Design review of a minibinder against a Caenorhabditis doublecortin domain-containing protein

Target sequence: MKPTKKPVLVVVKGGDRVGEPVPTYLAEIHGKASFKLPRVAQYIRFVKNEDNEFFDQQVILLCGAKIQTECGFWKSLQTGKVYSEGVTSYDKNKGALVIKNMGPGDFGMYSSAGVGGKFYNVQEKPASG

Starting binder sequence: QSKQDREDARQLRELRKITARLVKILMKDKDLKKSSESQKQRLRELAKAAKIVLKTDDSTKLQKVAGALADLWIDVAKN

All structures and outcomes here were computed, with no experimental measurement behind them.

Variant 1. E14M replaced a glutamate on binder helix 1 that formed a salt bridge with target Lys48 and lay against Phe54. Computed binding went up. The methionine rested on target Phe55 and Met109, and binder Lys17 and Ile18 also gained contact with that phenylalanine. A neutral side chain probably suited this largely nonpolar patch better than a carboxylate, even one with a salt bridge. This variant became the working design.

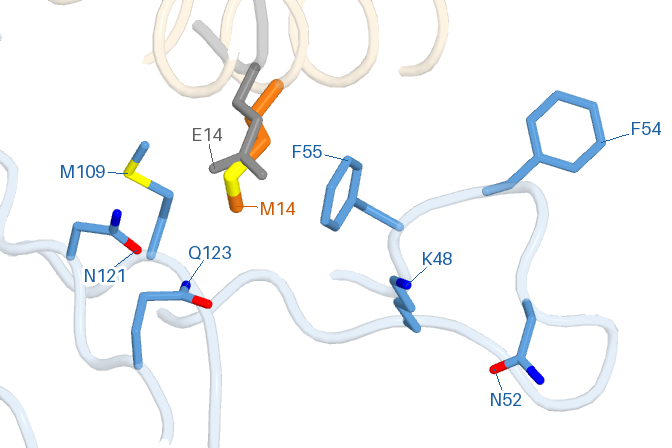
E14M is shown near target Lys48, Phe54, Phe55 and Met109, with the old side chain gray, the new one orange and target residues blue. In every panel, a dashed line is a polar contact in that particular model; only those that persist from model to model count as bonds in the text.

Variant 2. On binder helix 4, S59N changed a serine that hydrogen-bonded to the backbone of target Glu20. The mutation was predicted to be tolerated, with no clear gain. Asparagine lay along the target loop from Val18 to Pro21 and made a main-chain hydrogen bond with Val18, while binder Gln11 lost its bond to target Val22. These changes may have offset each other, and the serine stayed.

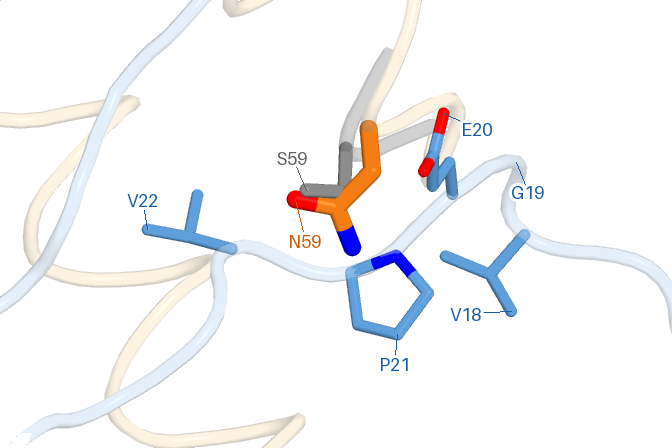
S59N is shown beside the target loop from Val18 to Val22.

Variant 3. I18Q altered a helix 1 isoleucine nestled against target Phe46, Phe55 and Met109. Computed binding went down. Glutamine still touched both rings and hydrogen-bonded to the Phe55 backbone, but no longer reached Met109. The new bond probably did not repay the cost of burying an amide among hydrophobic side chains, and the isoleucine was kept.

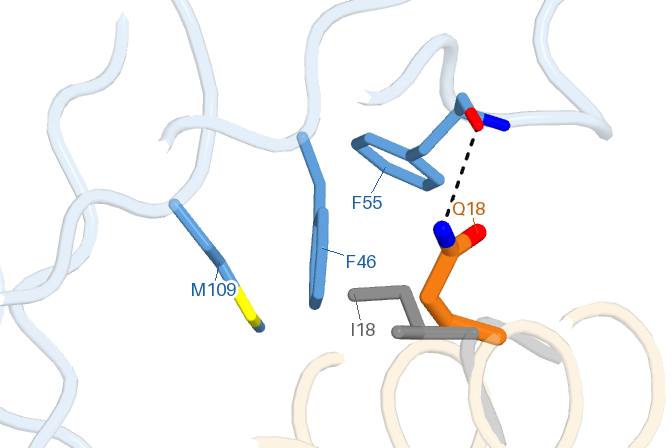
I18Q is shown with target Phe46, Phe55 and Met109.

Variant 4. S59L put leucine in place of the binder serine bonded to the backbone of target Glu20. Computed binding held about level. Leucine gave up that bond, touched target Pro21 and paired its main chain with that of Val18. Since asparagine had fared similarly, the position appeared indifferent to polarity. The working design was unchanged.

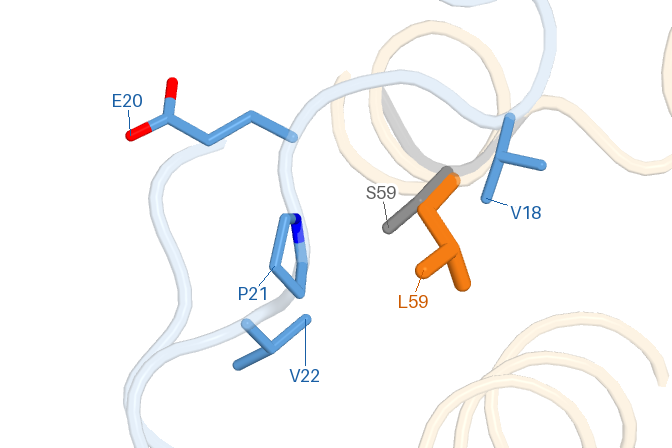
S59L is shown with target Val18, Glu20, Pro21 and Val22.

Variant 5. Q63E changed a helix 4 glutamine that hydrogen-bonded to the backbone of target Glu20 and sat against Val22, Gly117 and Phe119. It was predicted to be severely damaging and was dropped. Glutamate stayed against Gly117 and bonded to the Phe119 backbone, but lost Glu20 and Val22. Unlike an amide, a carboxylate cannot donate a hydrogen bond to a backbone carbonyl, and its charge may also have been unwelcome near the acidic Glu20.

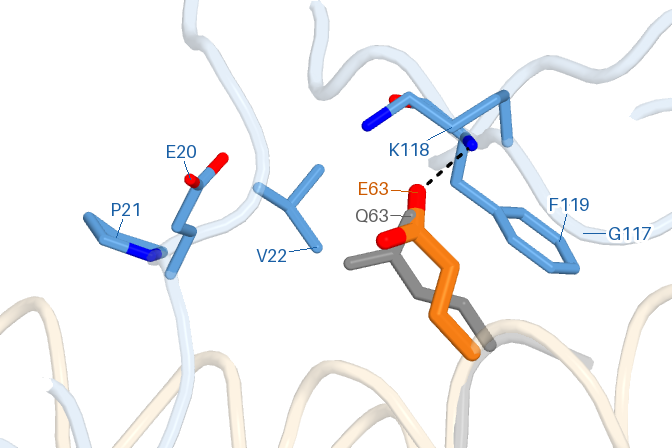
Q63E is shown with target Glu20, Val22, Gly117 and Phe119.

Variant 6. M14K and I18E together replaced helix 1 residues that both touched target Phe55 and Met109, with the isoleucine also reaching Phe46. Computed binding went down sharply. The binder could not be placed reliably on the target, so its new contacts were unknown. Charges on a hydrophobic patch were a plausible cause, though neither mutation could be blamed separately. Both were discarded.

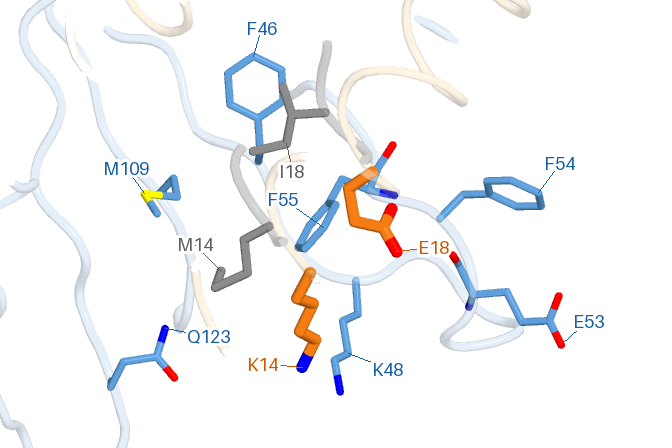
M14K and I18E are laid onto the earlier design's pose, near target Phe46, Phe55 and Met109.

Variant 7. A66K exchanged a helix 4 alanine that rested against target Phe119 for lysine. The prediction was that this would be highly damaging, and no dependable bound arrangement emerged. A long, charged side chain probably could not fit where a methyl group had met the aromatic ring. The alanine remained.

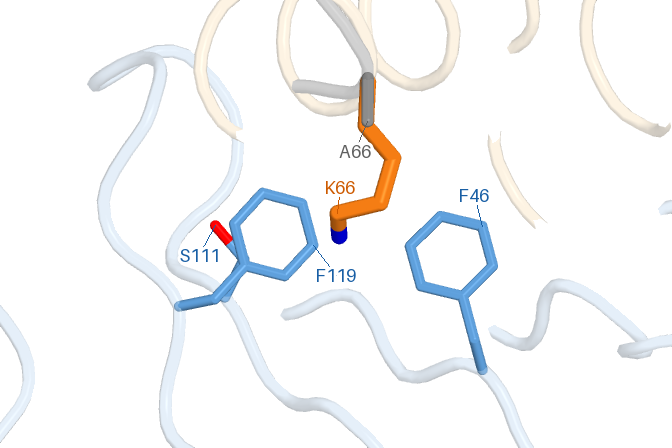
A66K is laid onto the earlier design's pose, beside target Phe46, Ser111 and Phe119.

Variant 8. D71Q replaced a helix 4 aspartate that hydrogen-bonded to the backbone of target Gly114. Computed binding went down steeply. Glutamine still touched the glycine, but the hydrogen bond was gone. The shorter, charged aspartate may have had the reach and acceptor strength this target loop required, and it was retained.

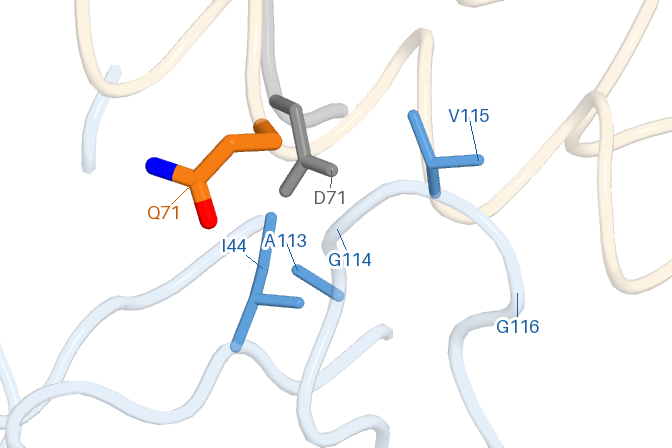
D71Q is shown with target Ile44 and the loop from Ala113 to Gly116.

Variant 9. Q63N and A77M were combined on helix 4. Binder Gln63 spanned target Glu20, Val22, Gly117 and Phe119, whereas binder Ala77 only grazed target Leu77. The pair was predicted to be severely damaging and gave no trustworthy model of the complex. Asparagine may have been too short to span the target loops, or methionine too bulky for its site. Neither was carried forward.

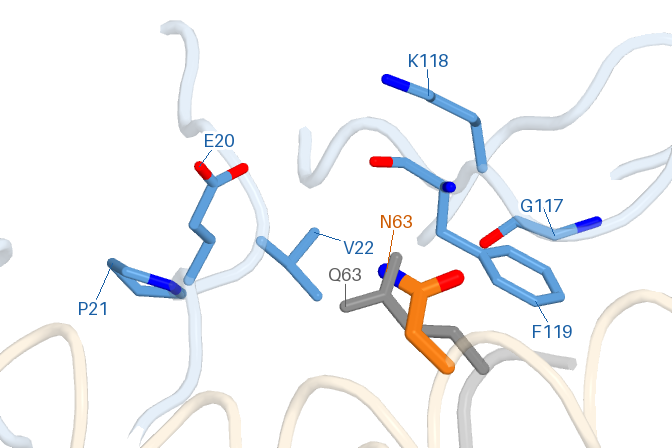
Q63N is shown with target Glu20, Val22, Gly117 and Phe119.

Variant 10. D5E changed a helix 1 aspartate that formed a salt bridge with target Lys13, and W73R changed a helix 4 tryptophan lying on target Gln57, Leu77 and Gln78. Together they were predicted to be advantageous. The glutamate made no lasting contact with the target, while the arginine kept Gln57 and Leu77 but not Gln78. The contacts did not explain the gain, and neither mutation could take the credit alone. Both entered the working design.

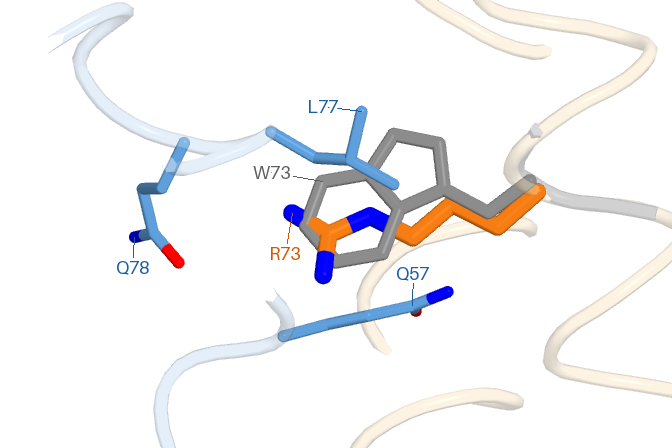
W73R is shown with target Gln57, Leu77 and Gln78.

Variant 11. L15K substituted lysine for a helix 1 leucine that leaned on target Val22. Computed binding went down by a large margin. Lysine touched target Met109 instead, and binder Ser59 and Gln63 both lost their hydrogen bonds to the backbone of target Glu20. A charge at this nonpolar site seemed to unsettle the neighboring helix's hold on the loop. The leucine was kept.

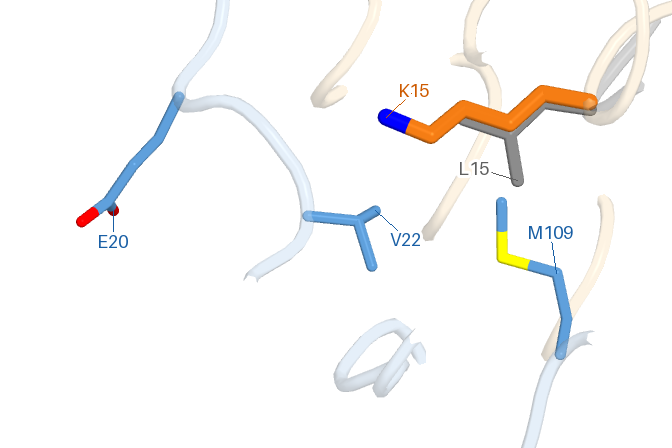
L15K is shown with target Glu20, Val22 and Met109.

Variant 12. A70Y replaced a helix 4 alanine that sat on target Ile44 and Phe46 and hydrogen-bonded through its backbone to Gln57. This was predicted to be damaging. Tyrosine kept the nonpolar contacts and reached target Ser111, but the Gln57 bond disappeared, and binder Gln63 and Lys64 lost touch with target Gly117. The ring probably wedged the helix away from the surface, and it was not adopted.

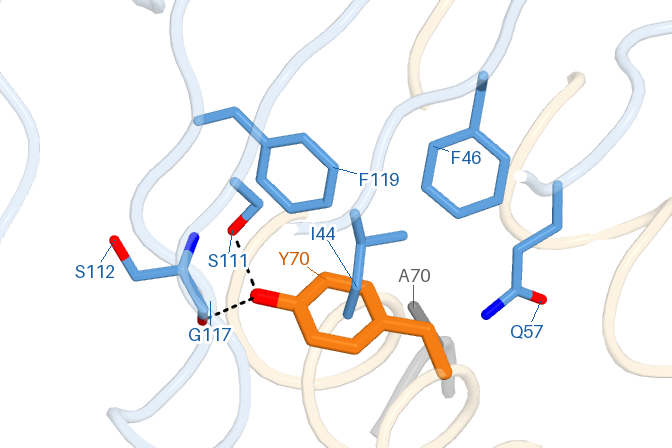
A70Y is shown with target Ile44, Phe46, Gln57, Ser111 and Gly117.

Variant 13. Q11N shortened a helix 1 glutamine that hydrogen-bonded to target Thr24 and the Val22 backbone and touched Met109. Computed binding went up. Asparagine preserved those bonds and traded the Met109 contact for a hydrogen bond to target Asn121, which binder Met14 now touched too. The shorter amide apparently fitted better among these polar partners. It joined the working design.

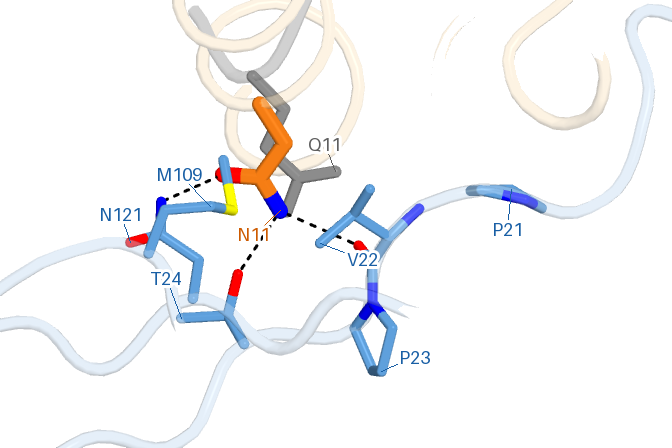
Q11N is shown with target Val22, Thr24, Met109 and Asn121.

Variant 14. M14Q replaced the binder methionine, by then resting on target Met109 and Asn121. The change was predicted to be tolerated. Glutamine exchanged that packing for a hydrogen bond to Asn121. This suggested that the earlier gain at this position owed more to removing glutamate's charge than to adding hydrophobicity, although the surrounding design had since changed. Methionine stayed.

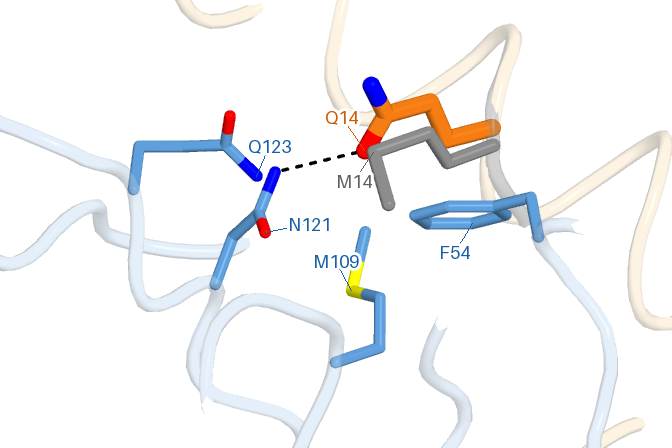
M14Q is shown with target Phe54, Met109, Asn121 and Gln123.

Variant 15. K3F and L15F changed a helix 1 lysine that just brushed target Leu26 and the leucine that lay against target Val22 and Phe119. Computed binding went down. Binder Phe3 found no stable partner. Binder Phe15 kept the leucine's contacts and added target Met109, but binder Asn11 lost its hydrogen bonds to target Val22 and Thr24. The ring at position 15 may have displaced that asparagine, though its effect was not isolated. Both mutations were set aside.

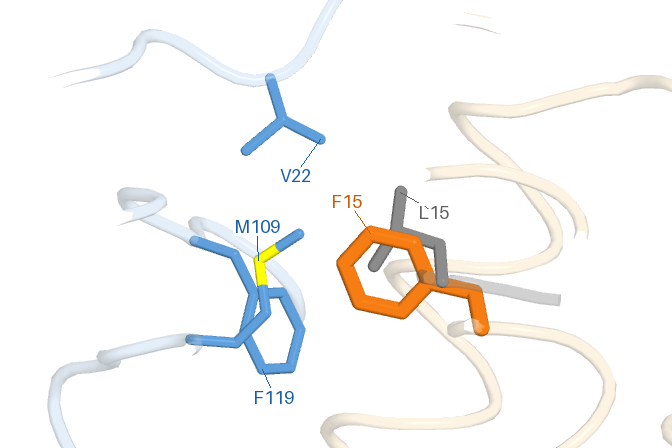
L15F is shown with target Val22, Met109 and Phe119.

Variant 16. R10A trimmed a helix 1 arginine that hydrogen-bonded to target Thr24 and touched Gln123. Computed binding was essentially unchanged. Alanine had no persistent contact with the target, so the arginine's interactions probably contributed little, as is common for polar contacts that compete with water. The working design kept the arginine.

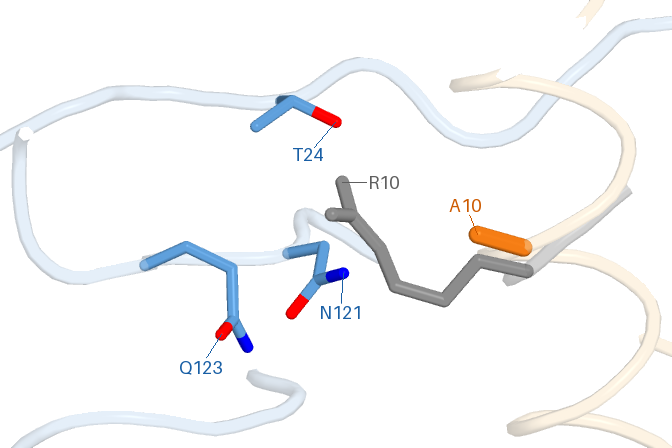
R10A is shown with target Thr24, Asn121 and Gln123.

Variant 17. Q63N was paired with I74A on helix 4. The glutamine had hydrogen-bonded to the backbones of target Glu20 and Phe119, and the isoleucine had covered target Gln42, Ile44 and Val59. The combination was predicted to be damaging. Asparagine touched target Gly117 and Phe119 but made neither bond, and alanine only skimmed the surface. Lost hydrogen bonding, lost packing or both could have been responsible, and neither mutation was kept.

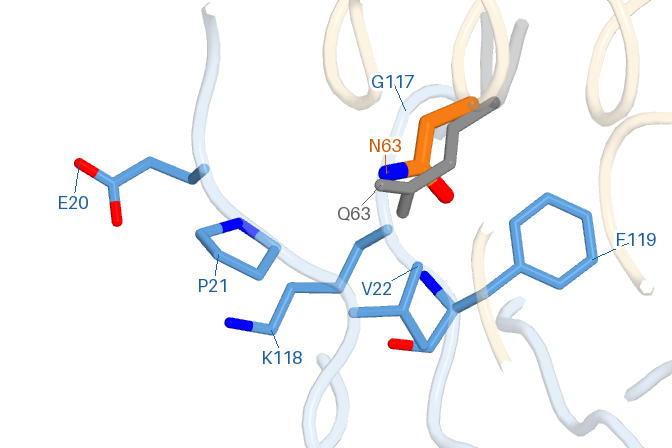
Q63N is shown with the target loops spanning Glu20 to Val22 and Gly117 to Phe119.

The best design was variant 13, which carried D5E, Q11N, E14M and W73R. Its predicted binding was far better than that of the starting design, and its interface was modelled with confidence.

Final binder sequence: QSKQEREDARNLRMLRKITARLVKILMKDKDLKKSSESQKQRLRELAKAAKIVLKTDDSTKLQKVAGALADLRIDVAKN

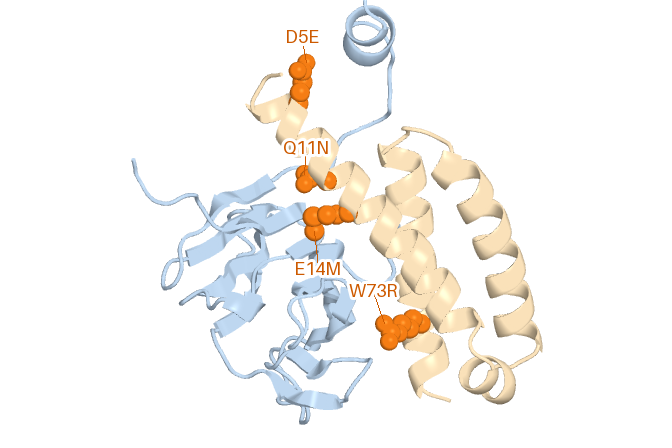
The whole final complex is shown with the target pale blue, the binder pale orange and the side chains that differ from the start as orange spheres.

The predictions favored a binder that covered the target's Val22, Ile44, Phe46, Phe55, Met109 and Phe119 with closely fitting nonpolar side chains. On the binder, that meant aliphatic Leu15 and Ile18 in helix 1 and small Ala66 and Ala70 in helix 4. Binder Leu22 and Ile74 also lay on this surface, but neither was tested alone. Position 14 did best with a neutral residue, either methionine or glutamine.

Around that core, the predictions favored polar side chains of particular length and charge: binder Asn11 for target Val22, Thr24 and Asn121, binder Gln63 for the backbones of target Glu20 and Phe119, and binder Asp71 for the backbone of target Gly114. Binder positions 10 and 59 accepted the changes tried, while Glu5 and Arg73 were supported only as a pair. The changes to avoid, by these predictions, were lysine at 15 or 66, a polar residue at 18, a large ring at 70 and possibly at 15, and even conservative-looking replacements at 63 or 71.